The target is the ribosomal silencing factor RsfS from Alphaproteobacteria: MQTRTEKRRDKTILSENKASKAGKQDALASSKHLLQVVQSSLEDDKAEDLVVIELADKSSIADYMVIASGRSQRQVGAMADHLSRALKSAGVTGAKVEGAERCDWVLIDGGDVIVHLFRPEVRAFYNLEKMWGVDLPENVANAGTA

The starting binder was an antibody Fv: VH: DVQLQESGPSLVKPSQTLSLTCSVTGDVDPLTRWSWIRKFPGNRLEYMGYVIRLGLPGYNPSLKSRISITRDTSKNQYYLDLNSVTTEDTATYYCANMYNGYWGQGTLVTVSA VL: DIVLTQSPATLSVTPGNSVSLSCRASQSVSNYLHWYQQKSHESPRLLIKAVSTRASGIPSRFSGSGSGTDFTLSINSVETEDFGMYFCQQAYSADNTFGGGTKLEIK

A model of the two together, with the target as the first chain:
């Protein structure tokens, strides 16, 4: 009886239906605040080529996806560390962080906001922005020409 | 030490759904695009799409109406479903971590009445 | 759709000689261009990413160059293990198109 369809969470549609108009407005306002926390943290660390993608109507996995670059593995690591602390201070406990050992690509799952931090050459390889109809910033597009 | 292995049926009838599993073993960074690629008779390669560990997929627009790529992170498995197949879907199917250069051995799927 | 045209379709070379393989895109793909090798009965292997960056473990005799629409894979002093198929791939657009391939064979 075990199928891949059975493994998916059954409550996705019901969760959206439970989000009344008032609850949906409160959730959006909260995710916008969280987005501002993320943007401020990355800007303070001088993240490059920051892109925000609204995921409403595109995916239920999050409300926003943020993609940014750091010039070195050290900068990417610092941005990830500072962002994790900023998210915790904003009430996001248990944000998941992946890729911090190598800092070529770090994923921070803040729930309503998903953040991808890249070295520029790694960002150019994956080109995640293009799958969502967003062109890469010119600086990132040039990063693979060494 | 890192291995990707495709599994699933080798023969599928037209109009059915082709379902394949990619099983990953070994010490590989899971933060990558887990891709599906197919090779047609005559050596033409087609990029089908990917999923990242978060579950966010990206699809080739030519397949978008009938493709689904998903994952089960607890099993370290990645899945391809291709609906409404025709004989033109006969190909060798590969799963890959393309950035790090790890590919499965490939599995030939024949679509035939 | 972005079409990648590889030439020549087949290239015969004596080991020790150098070769260049061409990939031309129907429109600019900036630097989102990758090269793969596939030997008979094997899966593809990434050689070059983002035009010119060698993948891990790829010998220095492989190099890539070009920009925009015109790209080249160069193999300096071809070795016997280098024979097989070579594909370019663009990651500029969502279709992530592969070229038709160049077969490198012993002369």
């Amino acid at each position: 009886m075990q199928t891949r369809t059975e493994k998916r969470r059954d409550k996705t549609i019901l969760s959206e239906n439970k989000a009344s108009k008032a609850g949906k407005q409160d959730a959006l306002a909260s995710s916008k605040h969280l987005l501002q926390v993320v943007q401020s943290s990355l800007e303070d660390d001088k993240a490059e080529d920051l892109v925000v993608i609204e995921l409403a109507d595109k995916s239920s996995i999050a409300d926003y996806m943020v993609i940014a670059s750091g010039r070195s593995q050290r900068q990417v690591g610092a941005m990830a560390d500072h962002l994790s602390r900023a998210l915790k201070s904003a009430g996001v406990t248990g944000a998941k962080v992946e890729g911090a050992e190598r800092c070529d690509w770090v994923l921070i799952d803040g729930g309503d906001v998903i953040v991808h931090l890249f070295r520029p050459e790694v960002r150019a390889f994956y080109n995640l922005e293009k799958m969502w109809g967003v062109d890469l910033p010119e600086n990132v597009a040039n990063a693979g020409t060494a | 030490d890192v291995q990707l292995q495709e599994s699933g049926p080798s023969l599928v009838k037209p109009s059915q759904t082709l379902s394949l599993t990619c099983s990953v073993t070994g010490d590989v960074d899971p933060l990558t695009r887990w891709s599906w690629i197919r090779k047609f008779p005559g050596n033409r390669l087609e990029y089908m799409g990917y999923v990242i560990r978060l579950g966010l997929p990206g699809y080739n627009p030519s397949l978008k109406s009938r493709i689904s790529i998903t994952r089960d992170t607890s099993k370290n498995q990645y899945y391809l479903d291709l609906n409404s197949v025709t004989t033109e879907d006969t190909a060798t199917y590969y799963c890959a971590n393309m950035y790090n250069g790890y590919w499965g051995q490939g599995t030939l799927v024949t679509v035939s009445a | 759709d972005i079409v990648l045209t590889q030439s020549p379709a087949t290239l015969s070379v004596t080991p020790g000689n150098s070769v260049s393989l061409s990939c031309r895109a129907s429109q600019s793909v900036s630097n989102y261009l990758h090269w793969y090798q596939q030997k008979s009965h094997e899966s593809p292997r990434l050689l070059i990413k983002a035009v010119s960056t060698r993948a891990s473990g790829i010998p220095s005799r492989f190099s890539g160059s070009g920009s925009g629409t015109d790209f080249t894979l160069s193999i300096n002093s071809v070795e016997t293990e280098d024979f097989g198929m070579y594909f370019c791939q663009q990651a500029y657009s969502a279709d992530n198109t592969f070229g038709g391939g160049t077969k490198l064979e012993i002369k």

Residues are numbered sequentially along each chain, rather than by an antibody scheme. The site combined a strand surface, including target E98, W105, L107 and I114, with a largely helical stretch from target V122 to W132. The first two heavy-chain loops covered the strands, while heavy-chain Y99 and several light-chain residues gathered around target F125. The light chain also reached toward the target's C-terminus.

All structures and binding effects here were predicted from computer models, and none was measured. Each trial applied one or more swaps to the template, the best design up to that point.

## Trial 1: Heavy-chain 31, light-chain 30 and 52

Heavy-chain L31Y + light-chain S30F + light-chain S52D came out behind in the prediction. Heavy-chain L31 had nestled against target E98, W105, V106 and L107, whereas both serines only grazed the target. Tyrosine may have been too bulky for the leucine's niche, but the variant could not be placed reliably, and no single swap could be blamed.

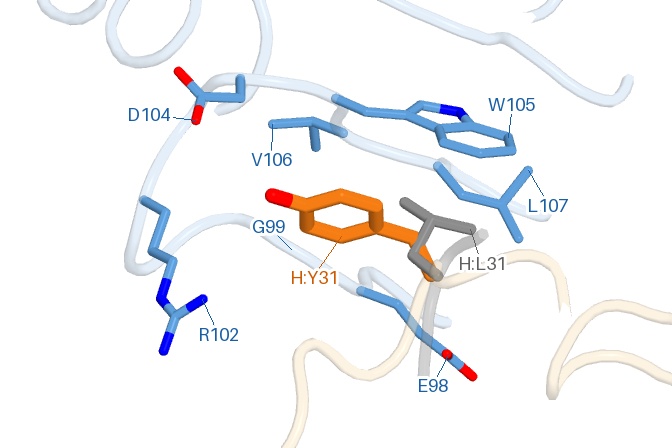
Heavy-chain L31Y, with the old side chain in gray, the new one in orange, and target residues including E98, W105 and L107 in blue. Dashes in these pictures mark polar contacts in a single prediction; the text goes by what most predictions agree on, which may be fewer bonds.

## Trial 2: Heavy-chain 32 and 53, light-chain 91

With heavy-chain T32G + heavy-chain R53Y + light-chain A91S, the modelled interface improved greatly, and this design became the template. Heavy-chain R53 had formed a salt bridge with target E98. The tyrosine instead lay against target L107 and D109 and hydrogen-bonded to D109, a good match for a patch where nonpolar and acidic residues meet. Light-chain S91 kept its backbone hydrogen bond to target N127 and added a bond to the backbone of target A124. Heavy-chain G32 gave up the threonine's bond to target Y126.

The binder also shifted. Heavy-chain Y99 gained a hydrogen bond to target D104, and heavy-chain P30 met target E98, while heavy-chain L54 loosened from target L107 and I114. This trial alone could not divide the credit among the swaps.

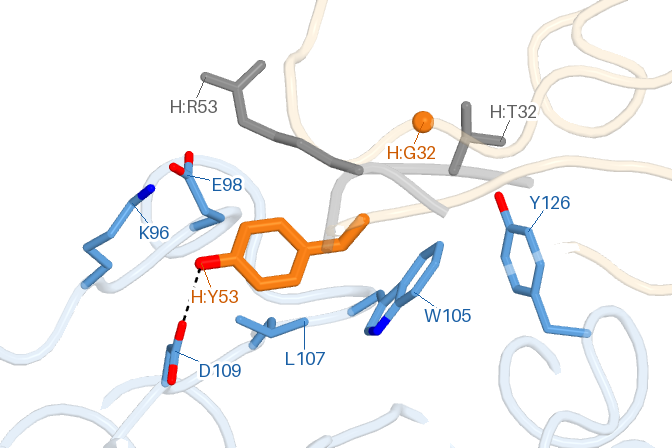
Heavy-chain R53Y + T32G with target E98, W105, L107, D109 and Y126.

## Trial 3: Heavy-chain 54

Heavy-chain L54R was predicted to boost binding and was carried into the template. The leucine had been making only glancing contact around target I61, D109 and I114. Arginine rested against I61 and I114, hydrogen-bonded to the I61 backbone and formed a salt bridge with D109. It probably suited this mixed surface because its long stem can cover nonpolar side chains while its charged tip reaches oxygen atoms.

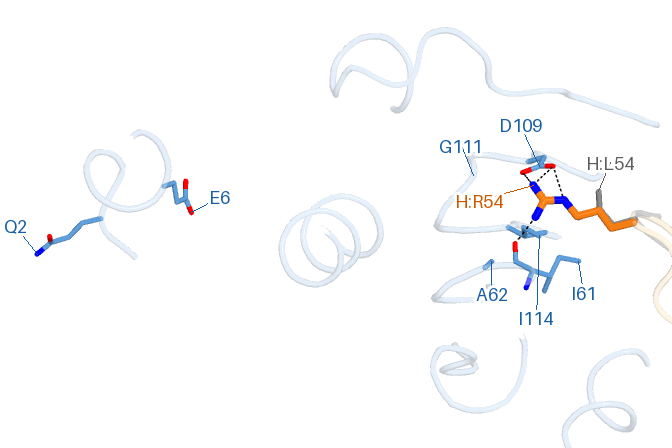
Heavy-chain L54R with target I61, D109 and I114.

## Trial 4: Light-chain 32

The predicted effect of light-chain Y32F was strongly negative. The tyrosine had leaned on target N127, L136 and A141, and the variant yielded no dependable bound structure. Only a hydroxyl was removed, which suggests that it mattered, although the template showed no hydrogen bond from it to the target that would explain why.

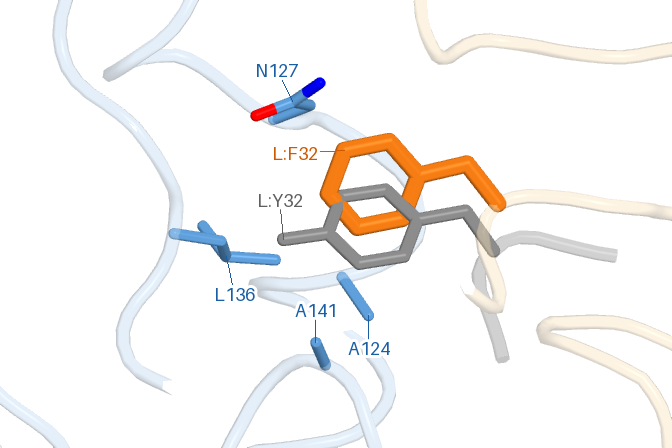
Light-chain Y32F with target A124, N127, L136 and A141.

## Trial 5: Heavy-chain 50, light-chain 34 and 92

Heavy-chain Y50S + light-chain H34Q + light-chain Y92F was predicted to destabilize the complex. The small serine scarcely reached target M131, which the tyrosine ring had covered. Light-chain Q34 stayed against target F125, and the backbone of light-chain F92 bonded to target K130 as well as N127. Elsewhere, heavy-chain R33 lost its hydrogen bond to the target F125 backbone, and heavy-chain N100 lost its bond to target R102. Together, the losses may have outweighed the gains.

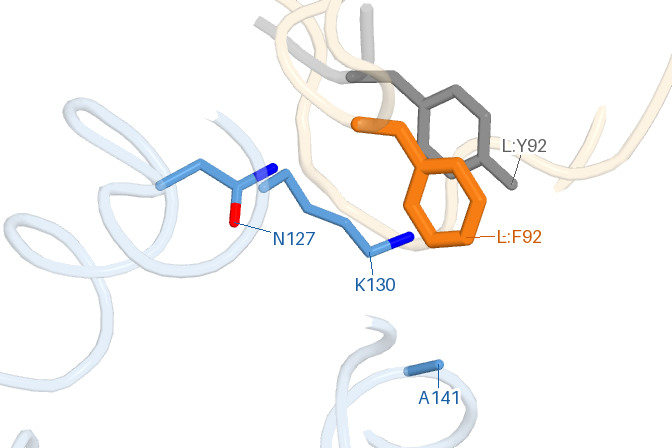
Light-chain Y92F with target N127, K130 and A141.

## Trial 6: Heavy-chain 54 and 100, light-chain 54

Heavy-chain R54L + heavy-chain N100S + light-chain R54L came out far behind in the prediction. The restored heavy-chain leucine touched target I61, L107 and I114, but could provide neither the salt bridge to D109 nor the bond to the I61 backbone. Neighboring heavy-chain Y53 also lost its bond to D109, and heavy-chain S100 let go of target R102. Light-chain position 54 had no lasting target contact in either form. Lost polar contacts are a likely explanation, though the swaps were not separated here.

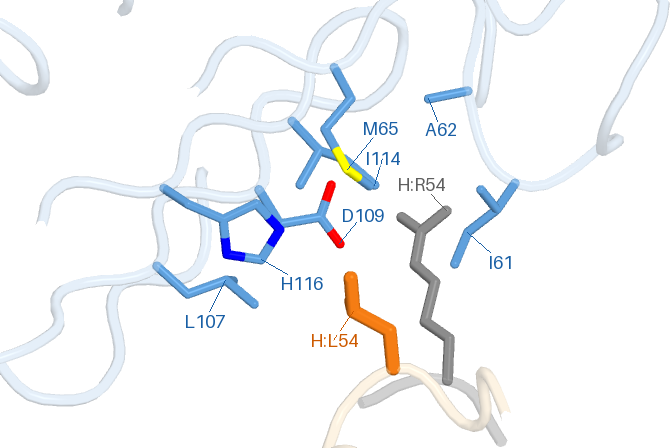
Heavy-chain R54L with target I61, L107, D109 and I114.

## Trial 7: Heavy-chain 58

After heavy-chain G58Y, the modelled interface deteriorated sharply. The glycine had no consistent contact with the target, and tyrosine added one with target M131. However, the hydrogen bond between heavy-chain Y99 and target D104 disappeared. A large ring in place of glycine may have disturbed the loop or the binder's seating, costing more than the new contact offered.

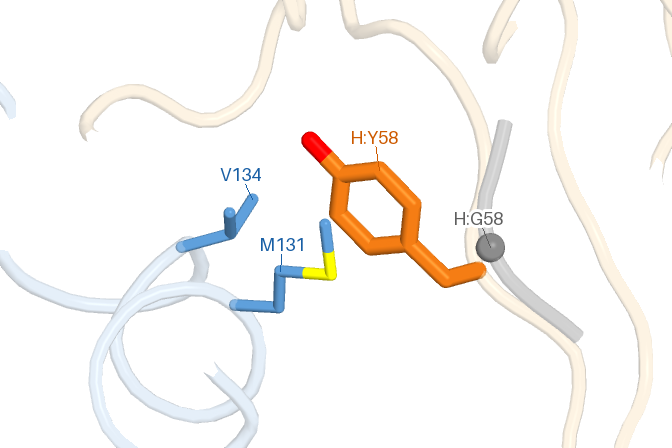
Heavy-chain G58Y with target M131 and V134.

## Trial 8: Heavy-chain 53

Heavy-chain Y53V was predicted to diminish binding substantially. Valine still met target L107, but lost both the packing and the hydrogen bond with target D109. Nonpolar contact alone seemed insufficient here, as valine has neither tyrosine's reach nor its hydroxyl.

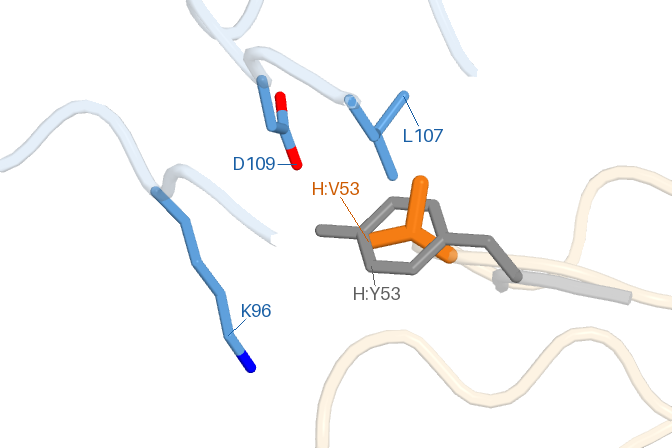
Heavy-chain Y53V with target K96, L107 and D109.

## Trial 9: Heavy-chain 54 and 56, light-chain 93

For heavy-chain R54I + heavy-chain L56I + light-chain S93D, the predicted effect was large and negative. No trustworthy arrangement emerged, so only the old contacts offer clues. Isoleucine could not reproduce the arginine's salt bridge with target D109, and its branching near the backbone may have fitted poorly where heavy-chain L56 had met target I61 and W132. Light-chain S93 had merely brushed target K130. Each swap's share remained unknown.

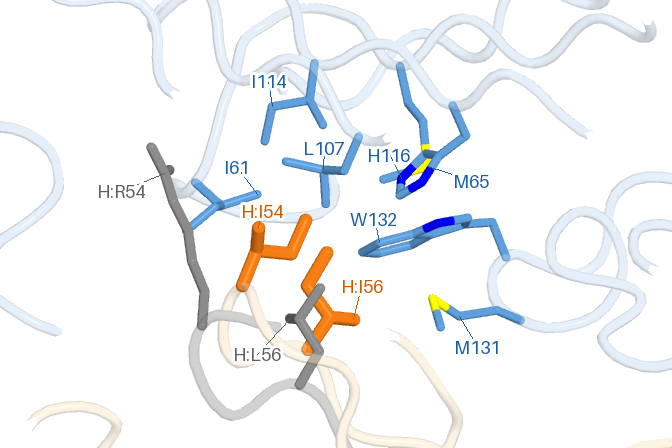
Heavy-chain R54I + L56I with target I61, L107, I114 and W132.

## Trial 10: Light-chain 31

Light-chain N31S was predicted to destabilize the complex considerably. The asparagine had skimmed target A124 and several residues from V140 to T145, while serine retained only a faint touch on A124. Across the interface, heavy-chain Y53 lost its hold on target D109, and heavy-chain P30 left target E98. The asparagine's light contacts may therefore have helped orient the whole binder.

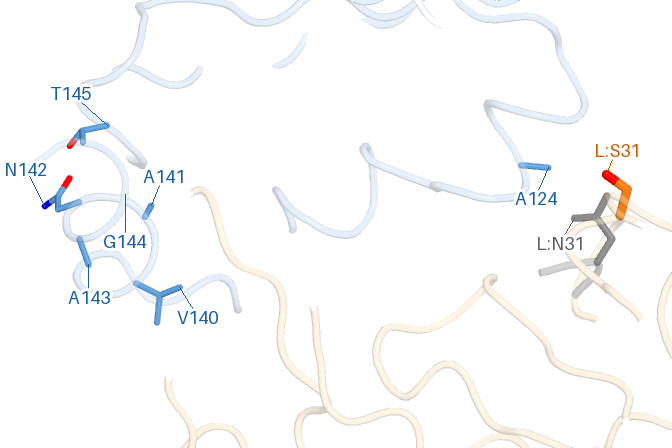
Light-chain N31S with target A124 and V140 through T145.

## Trial 11: Light-chain 91

The reversion light-chain S91A fell far behind the template in the prediction. Alanine kept the backbone bond to target N127 but, lacking a hydroxyl, lost the bond to the target A124 backbone. Hydrogen bonds from heavy-chain R33, Y99 and N100 to target F125, D104 and R102, respectively, went too. This isolated one swap from trial 2 and suggested that the serine supported contacts well beyond its own.

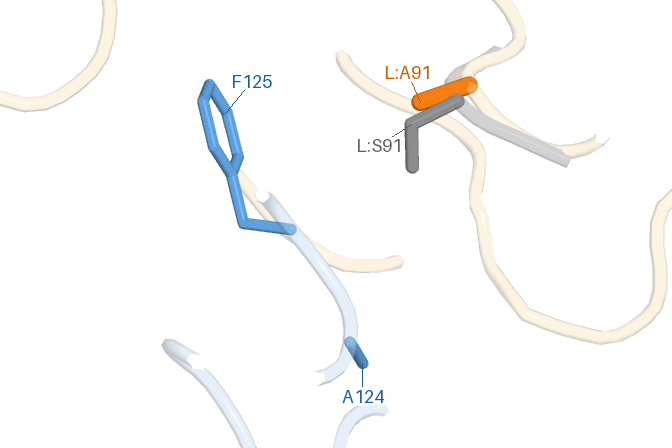
Light-chain S91A with target A124 and F125.

## Trial 12: Heavy-chain 99

The modelled interface deteriorated markedly with heavy-chain Y99F. Phenylalanine preserved the ring's contacts with target V122, F125 and Y126, but could not hydrogen-bond to target D104. With the packing retained, that missing bond between hydroxyl and carboxylate was the likeliest cause.

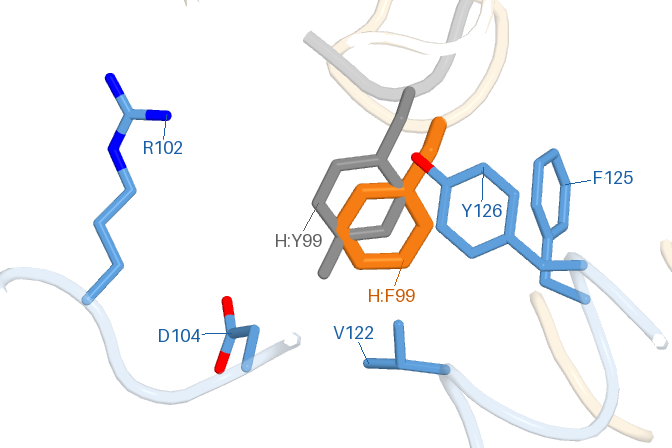
Heavy-chain Y99F with target D104, V122, F125 and Y126.

## Trial 13: Light-chain 92

Light-chain Y92E was predicted to diminish binding greatly. Glutamate kept the backbone bond to target N127 and even gained a salt bridge with target K130, while heavy-chain R33 lost its bond to the target F125 backbone. A new charge pair may not repay the cost of shedding water, but the contacts did not fully explain so large a drop.

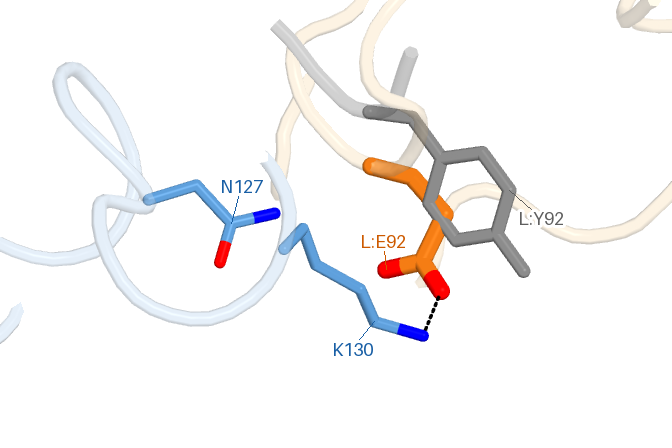
Light-chain Y92E with target N127 and K130.

## Trial 14: Heavy-chain 32, light-chain 52 and 53

Heavy-chain G32P + light-chain S52Y + light-chain T53Q had a strongly negative predicted effect. Where glycine had hardly reached target W105, proline pressed against target E98, W105 and L107. The binder shifted and heavy-chain L31 lost those same partners, so proline appeared to displace its neighbor. Light-chain Y52 found no stable partner in place of the serine's slight touch on target G144, and light-chain Q53 remained against target E121. The light-chain swaps could still have contributed.

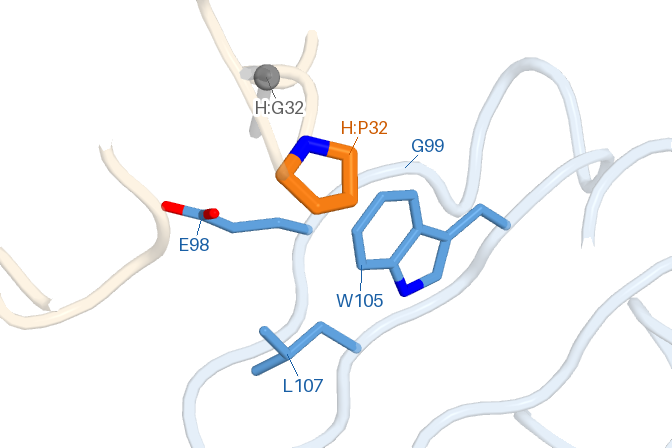
Heavy-chain G32P with target E98, G99, W105 and L107.

## Trial 15: Light-chain 31 again

With light-chain N31Q, the design came out far behind in the prediction. Glutamine carries the same amide as asparagine on a longer stem, yet it grazed only target A141, losing the broader spread of faint contacts. Since the shorter serine had also fared poorly, this position seemed to depend on asparagine's particular size and shape.

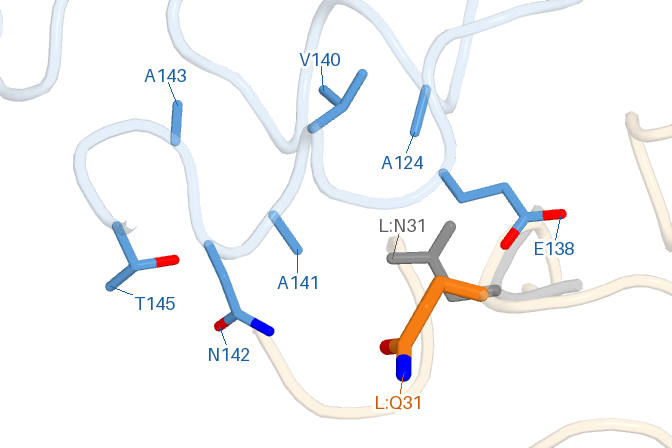
Light-chain N31Q with target A124, V140, A141, A143 and T145.

## What the predictions favor

The best design overall was the template from trial 3: VH: DVQLQESGPSLVKPSQTLSLTCSVTGDVDPLGRWSWIRKFPGNRLEYMGYVIYRGLPGYNPSLKSRISITRDTSKNQYYLDLNSVTTEDTATYYCANMYNGYWGQGTLVTVSA VL: DIVLTQSPATLSVTPGNSVSLSCRASQSVSNYLHWYQQKSHESPRLLIKAVSTRASGIPSRFSGSGSGTDFTLSINSVETEDFGMYFCQQSYSADNTFGGGTKLEIK

It carried heavy-chain T32G + R53Y + L54R and light-chain A91S. It came out far ahead of the start in the prediction, with moderate confidence in its modelled interface.

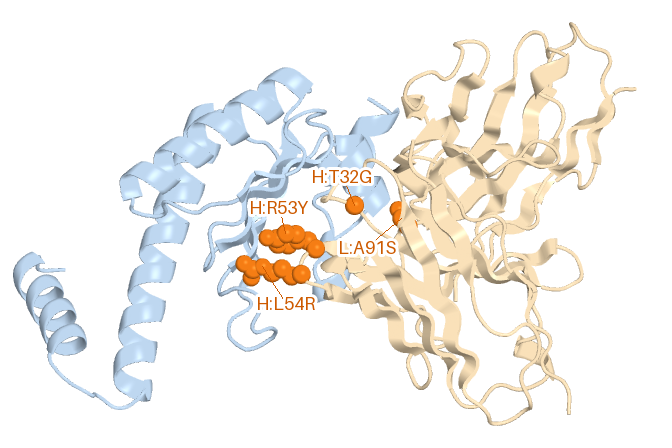
The whole final complex, with the target in pale blue, the binder in pale orange and the side chains that differ from the start as orange spheres.

Against RsfS, the predictions favor side chains that combine packing with a well-placed polar group. On the strands, that means tyrosine at heavy-chain 53 and arginine at heavy-chain 54, both engaging target D109 while covering nearby nonpolar residues. Around the helical stretch, they favor tyrosine at heavy-chain 99, lying against target F125 and bonding to D104, and serine at light-chain 91, bonding to the target A124 backbone.

They also favor keeping light-chain N31 and Y32 at the edge of the site. Evidence from combined swaps points more tentatively to leucines at heavy-chain 31 and 56, glycine at heavy-chain 32 and an aromatic ring at heavy-chain 50.

The models argue against trading those polar tips for purely nonpolar side chains, replacing heavy-chain G58 with a bulky ring, or putting glutamate at light-chain 92. A new local contact was repeatedly predicted to be a poor bargain when established contacts elsewhere were lost along with it.